Designing a minibinder against a response regulator from Actinomycetota

The site on this response regulator poses a problem of mixed chemistry. Leucine, isoleucine and proline side chains form a nonpolar patch across two helices and a loop, with glutamates, a threonine and a serine beside them. A binder has to cover the greasy surface without stranding those polar groups away from water or a partner. Every statement about binding here is inferred from predicted structures, and nothing has been measured.

Target sequence: MKRRVLVVDDDALTLEILRTILDLEDFAVRTAGDGEAALAAVAEERPDVLVLDVMMPGLTGFEVCSRLRSEPATGDLPIILLTARDGDDDRRVGLECGADAYLIKPFSPLKLIETIRSIDRAAAPAAAEESA

Starting binder sequence: MSSEISEEEEEELEKLISFQERLLRKARKKIEEAREALRSNPNLSEKARERYRLAIKTFEEYKKVFEKELRELRAQQ

The binder has 77 residues and meets the target with two helices. From the first, Phe19 and Leu23 lie against the target around Leu24 and Pro109, while Lys30 pairs with target Glu16. The second runs from target Leu13, past Ile17 and Pro106, to Ser108 and Leu110. This design is the initial baseline. Mutations are always in the binder, and each mutant is compared with the baseline, meaning the best design so far.

In the second helix, p.Glu69Met is predicted to impair binding severely. Binder Glu69 hydrogen-bonds to target Ser108 and rests against Leu110, whereas the methionine mutant cannot be placed on the target with confidence. Methionine keeps a long, flexible chain but gives up the carboxylate, which suggests that the serine hydroxyl needs a good acceptor. Glu69 stays.

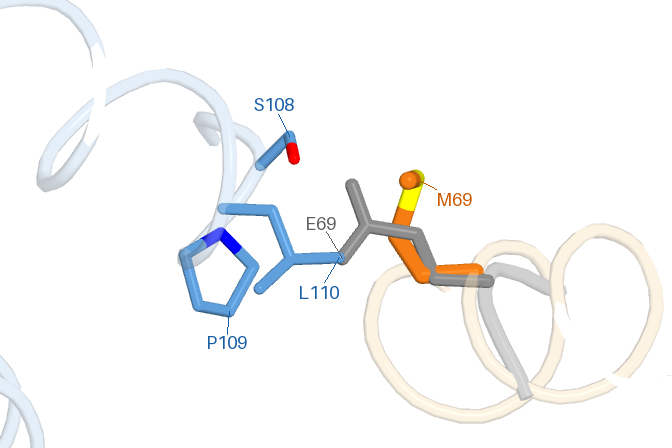
The p.Glu69Met site with target Ser108, Pro109 and Leu110; in all close-ups the old side chain is gray, the new one orange and target residues blue. The close-ups each come from a single predicted structure, whose polar contacts are dashed; the text counts only contacts that most of the models share.

With p.Lys30Arg, in the first helix, predicted affinity rises. Both lysine and arginine lie against target Glu16 and form a salt bridge with it, so the contacts alone do not explain the gain. The flat guanidinium group may offer the carboxylate better hydrogen-bond geometry than an amine does. Arg30 enters the baseline.

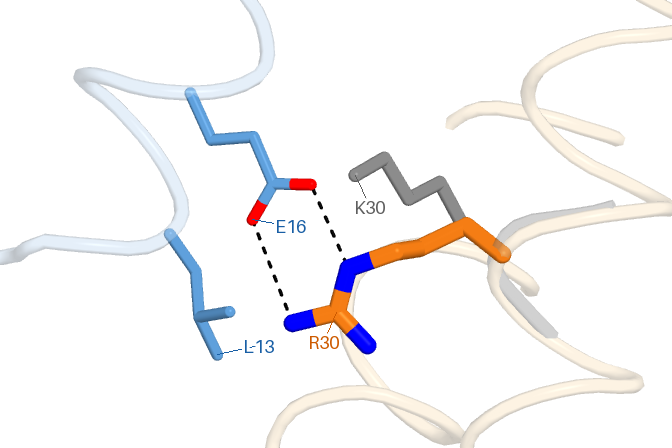
The p.Lys30Arg site with target Leu13 and Glu16.

One turn back along that helix, p.Lys26His is predicted to boost binding. The lysine lies on target Thr20 and Leu24, while the histidine turns to Glu16 and hydrogen-bonds to it. Elsewhere, binder Phe19 gains target Ile21, binder Glu61 gains target Pro106, and binder Phe59 loses touch with Glu16. A compact polar ring supporting the same glutamate as Arg30 is a plausible source of the gain. His26 is kept.

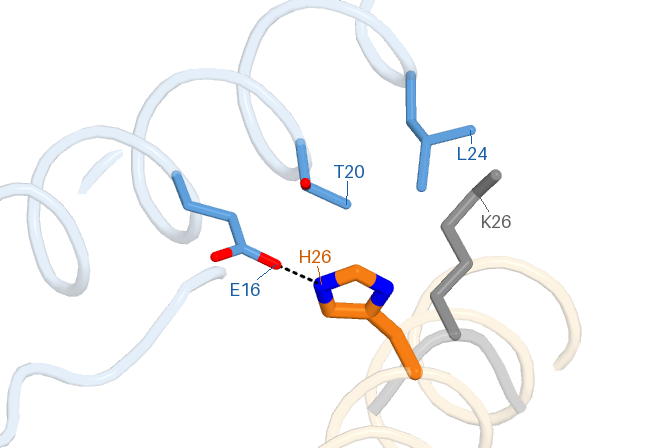
The p.Lys26His site with target Glu16, Thr20 and Leu24.

The mutation p.Arg35Lys leaves predicted affinity about where it was. Neither residue at this first-helix position has a lasting contact with the target, and the positive charge is preserved. Binder Glu61 slips off target Pro106, apparently at little cost. The baseline retains Arg35.

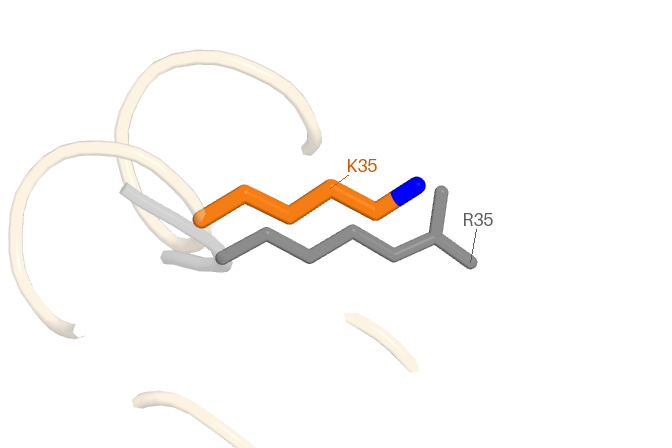
The p.Arg35Lys site, with no target residue near enough to draw.

Together, p.Arg30Tyr, p.Val65Leu and p.Leu73Tyr are expected to reduce affinity sharply. In the baseline, Arg30 pairs with target Glu16, Val65 sits on target Pro106 and Ser108, and Leu73 meets target Leu110. The mutant has no reliable bound arrangement from which to read new contacts. Tyrosine cannot replace the salt bridge, and the larger residues at 65 and 73 could crowd the interface, but these effects cannot be separated. None is kept.

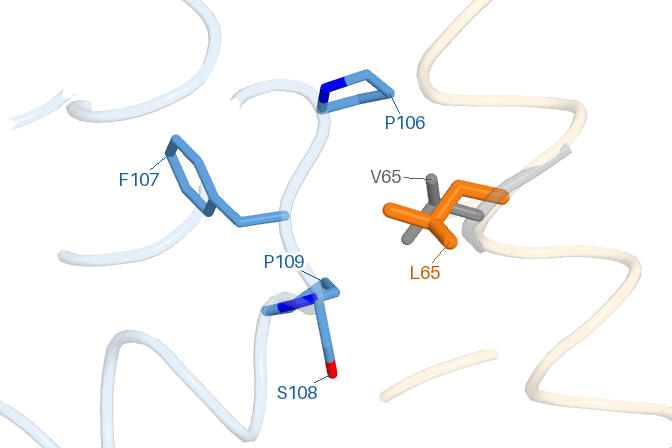
The p.Val65Leu site with target Pro106, Phe107, Ser108 and Pro109.

Near the binder's amino terminus, p.Ser3Pro is predicted to be harmless, though no real gain. Position 3 is in a loop and has no persistent target contact as either residue, so proline's backbone restriction probably matters little there. Ser3 remains.

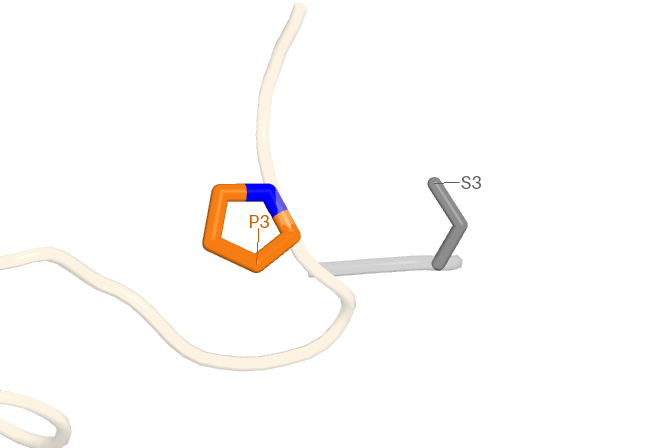
The p.Ser3Pro site, with the old binder superimposed on the new pose and no target residue near enough to draw.

Predicted affinity falls with p.His26Arg. The histidine's hydrogen bond and packing with target Glu16 give way to an arginine lying on Thr20, much as the original lysine did. Positive charge alone therefore seems insufficient here: both long basic side chains miss the glutamate that the shorter ring engages. His26 stays.

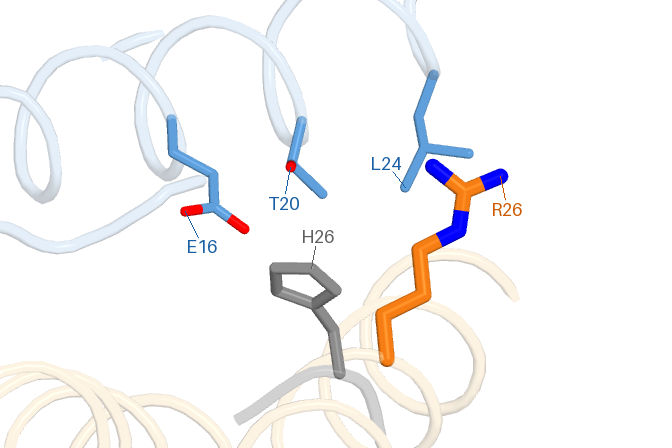
The p.His26Arg site with target Glu16, Thr20 and Leu24.

The second-helix combination p.Val65Ala, p.Glu69Asp and p.Leu73Tyr is predicted to be very harmful. Where binder Val65 covers target Pro106 and Ser108, alanine only grazes Phe107. Asp69 preserves the hydrogen bond to target Ser108 but loses the glutamate's packing on Ser108 and Leu110, while Tyr73 still meets Leu110. Thinner coverage of the target loop may be the cause, although no single mutation can be blamed. The baseline is unchanged.

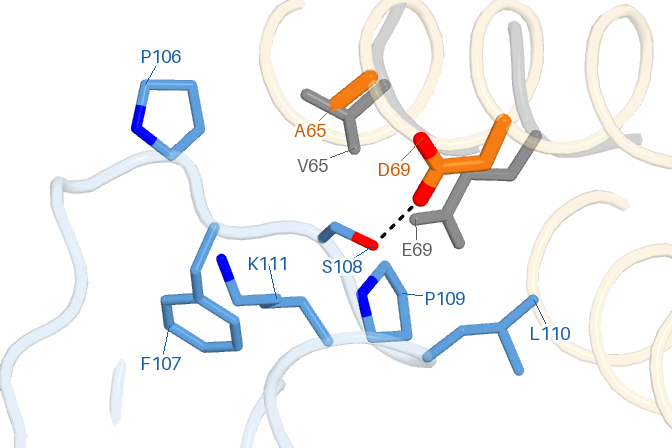
The p.Glu69Asp and p.Val65Ala sites with target Pro106, Phe107, Ser108, Pro109, Leu110 and Lys111.

Combining p.Arg30Tyr, p.Tyr62Ile and p.Glu69Asp is predicted to diminish binding greatly. No trustworthy complex emerges. The mutant removes the charge that pairs with target Glu16, takes away the ring that spans target Ile17, Pro106 and Phe107, and shortens the partner of target Ser108. Disturbing several parts of the interface at once may be too much, and the share of each is unknown. All three are dropped.

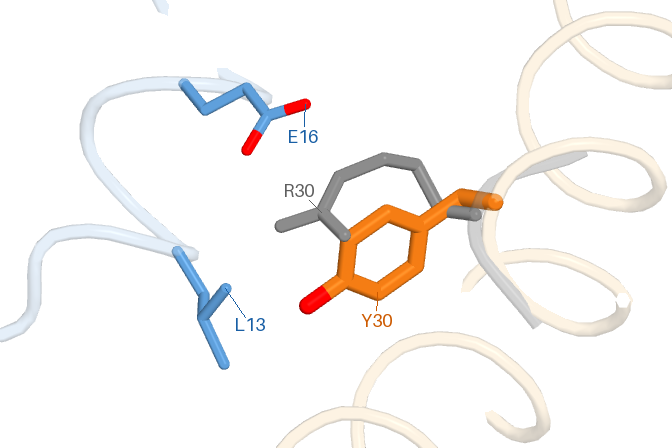
The p.Arg30Tyr site with target Leu13 and Glu16, the mutant superimposed on the earlier design's pose.

On its own, p.Phe59Asp brings a large fall in predicted affinity. Binder Phe59, in the second helix, rests on target Ile17, whereas the aspartate touches Leu13 instead. Binder Leu54 loses Leu13, and both the His26 hydrogen bond and the Arg30 salt bridge to target Glu16 disappear. Losing the ring probably unseats this end of the interface, and a new negative charge near Glu16 may add to the trouble. Phe59 stays.

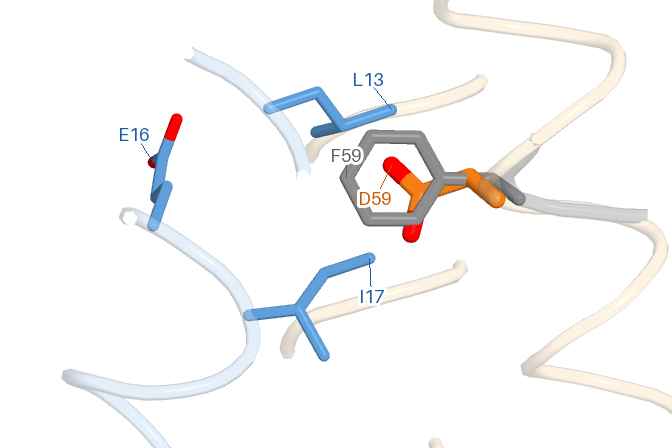
The p.Phe59Asp site with target Leu13, Glu16 and Ile17.

At the same position, p.Phe59Ile is predicted to impair binding heavily. Isoleucine also trades target Ile17 for Leu13, and binder Leu54 again loses Leu13, although the bonds to target Glu16 survive. Since a nonpolar replacement fares badly too, charge cannot be the whole explanation. The position appears to need the reach and shape of the phenyl ring, which the baseline retains.

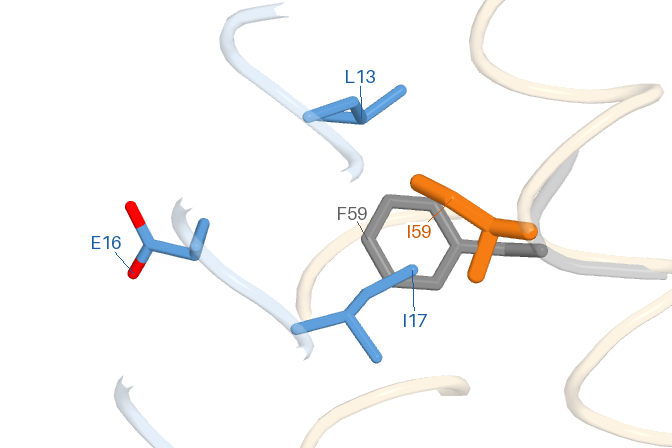
The p.Phe59Ile site with target Leu13, Glu16 and Ile17.

For p.Ala55Pro, predicted binding is essentially unchanged. Alanine and proline both touch target Leu13. Proline often disrupts helices, but position 55 lies early in the second helix, where it may be easier to accommodate. Ala55 remains.

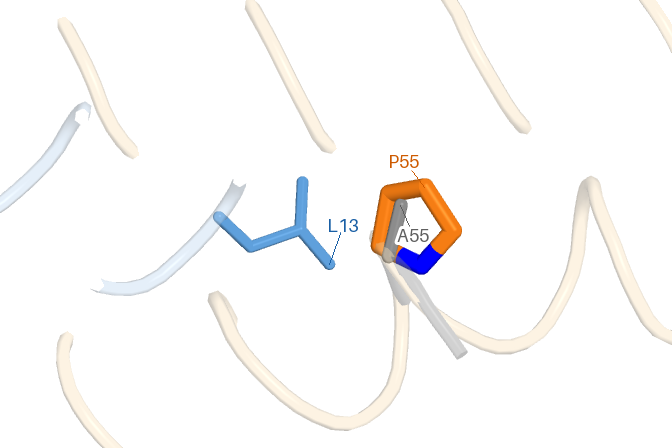
The p.Ala55Pro site with target Leu13.

The set p.Lys15His, p.Glu61Ala and p.Leu73Val is expected to enhance affinity. In the first helix, Lys15 has no regular target partner, while His15 hydrogen-bonds to target Glu25. In the second, Ala61 keeps the contact with target Pro106 without carrying a charge, and Val73 only brushes target Leu110, which the leucine lay against. The new hydrogen bond or the less polar neighbour for Pro106 could each help, but neither is tested alone. All three join the baseline.

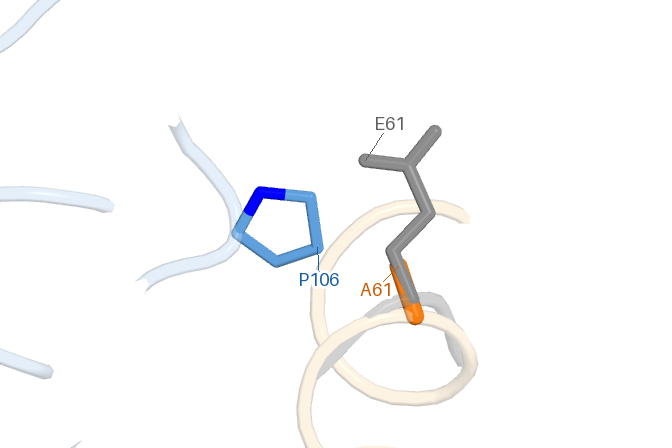
The p.Glu61Ala site with target Pro106.

Tried on this updated baseline, p.Ala55Pro is predicted to be neutral. Either residue again rests on target Leu13, so the extra ring carbons seem to add nothing useful. The baseline keeps alanine.

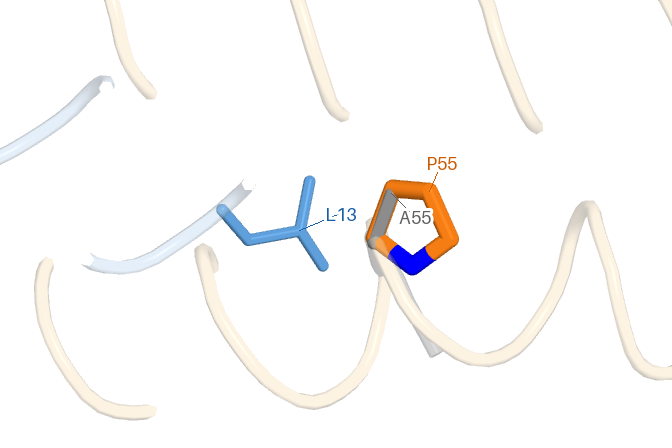
The p.Ala55Pro site in the updated binder, with target Leu13.

A mutant carrying p.Asn43Gly, p.Phe66Tyr and p.Glu69Asp is predicted to improve binding. Position 43, in the loop between the binder's helices, has no sustained target contact before or after. Tyr66 covers target Pro109 as the phenylalanine did. Asp69 retains the hydrogen bond to target Ser108 and the contact with Leu110, but loses the glutamate's packing on Ser108 and its bond to the Leu110 backbone. Binder Val65 picks up Ser108. These contacts do not clearly account for the gain, but they show that aspartate can serve at 69 in this setting, despite its presence in two earlier mutants that fared badly. All three are carried forward.

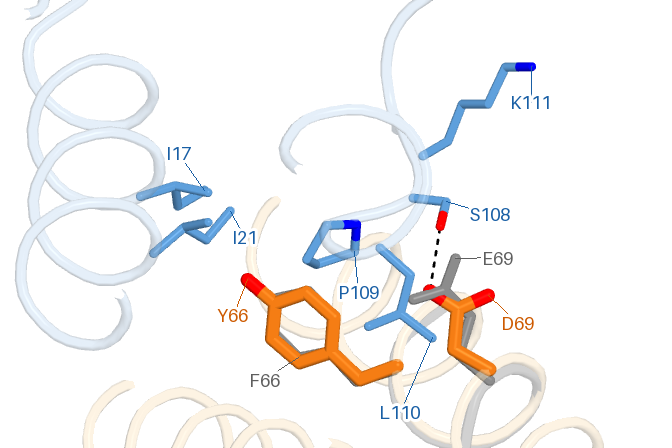
The p.Glu69Asp and p.Phe66Tyr sites with target Ile17, Ile21, Ser108, Pro109, Leu110 and Lys111.

With p.Phe19Lys, p.Leu23Val and p.Tyr62Glu, predicted affinity falls steeply. The baseline's Phe19 spans target Ile21, Leu24, Glu25, Pro109 and Leu110; its Leu23 covers Thr20, Ile21, Leu24 and Pro109; and its Tyr62 meets Ile17, Pro106 and Phe107. The mutant finds no dependable position on the target. Two rings become charges and a leucine shrinks, which likely strips the nonpolar patch of its cover, though the individual costs are unresolved. None is kept.

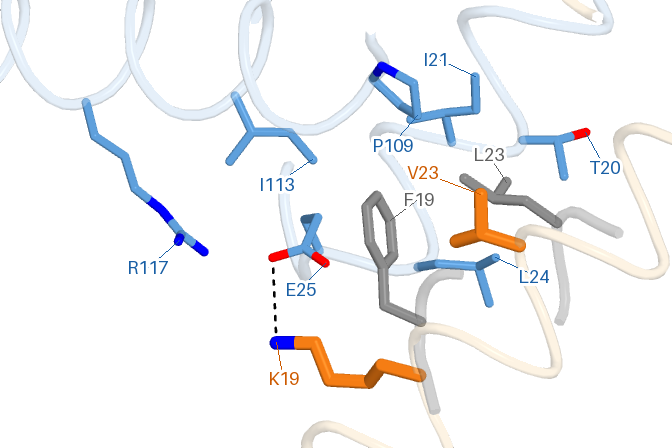
The p.Phe19Lys and p.Leu23Val sites with target Thr20, Ile21, Leu24, Glu25, Pro109, Ile113 and Arg117.

The combination p.Phe19Leu, p.Glu21Leu and p.Tyr66Trp is predicted to diminish binding. Binder Leu19 holds target Leu24 and Glu25 but loses Ile21, Pro109 and Leu110. Binder position 21 stays clear of the target either way. Trp66 keeps target Pro109, adds Ile17 and hydrogen-bonds to the Phe107 backbone. Meanwhile binder Leu16 gains target Leu110, and binder His26 no longer lies against target Glu16. The losses may outweigh the additions, although tryptophan's own effect is not isolated. The baseline stands.

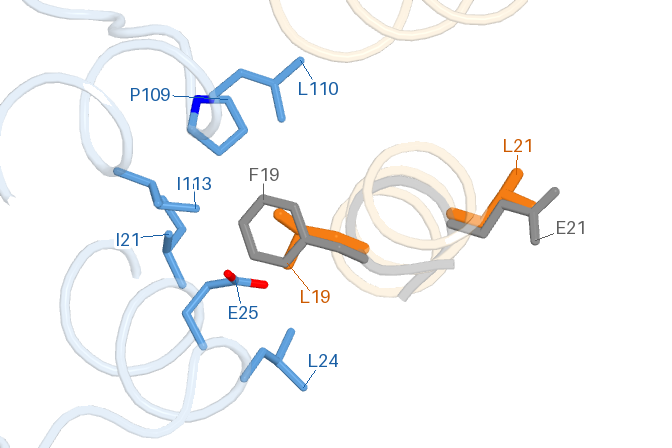
The p.Phe19Leu and p.Glu21Leu sites with target Ile21, Leu24, Glu25, Pro109, Leu110 and Ile113.

The best design overall carries p.Lys15His, p.Lys26His, p.Lys30Arg, p.Asn43Gly, p.Glu61Ala, p.Phe66Tyr, p.Glu69Asp and p.Leu73Val. It is predicted to bind far better than the starting binder, with a confidently modelled interface.

Final binder sequence: MSSEISEEEEEELEHLISFQERLLRHARKRIEEAREALRSNPGLSEKARERYRLAIKTFEAYKKVYEKDLREVRAQQ

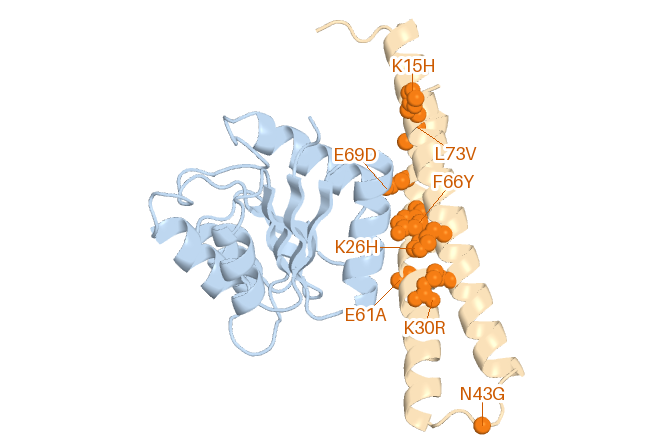
The whole final complex, with the target pale blue, the binder pale orange and side chains that differ from the start as orange spheres.

For this target, the predictions favor broad nonpolar coverage flanked by well-placed polar partners. The clearest preferences come from single mutations: binder Phe59 on target Ile17, and binder His26 and Arg30 at target Glu16. Position 69 appears to need a carboxylate for target Ser108, with glutamate or aspartate serving depending on context. Binder Phe19, Leu23, Tyr62 and Val65 cover the nonpolar patch and loop, though they were changed only in combinations. Phenylalanine or tyrosine at 66 covers target Pro109, and binder Leu54, Ala55 and Thr58 meet target Leu13. The bond from binder His15 to target Glu25 does not persist in the final model, so it is a weaker guide.

The predictions argue against aspartate or isoleucine at binder position 59, long basic residues at 26 and methionine at 69. With less certainty, they discourage shrinking or charging the rings at 19 and 62, and placing tyrosine at 30 or 73. The changes tried at 3, 35 and 55 offer little in either direction.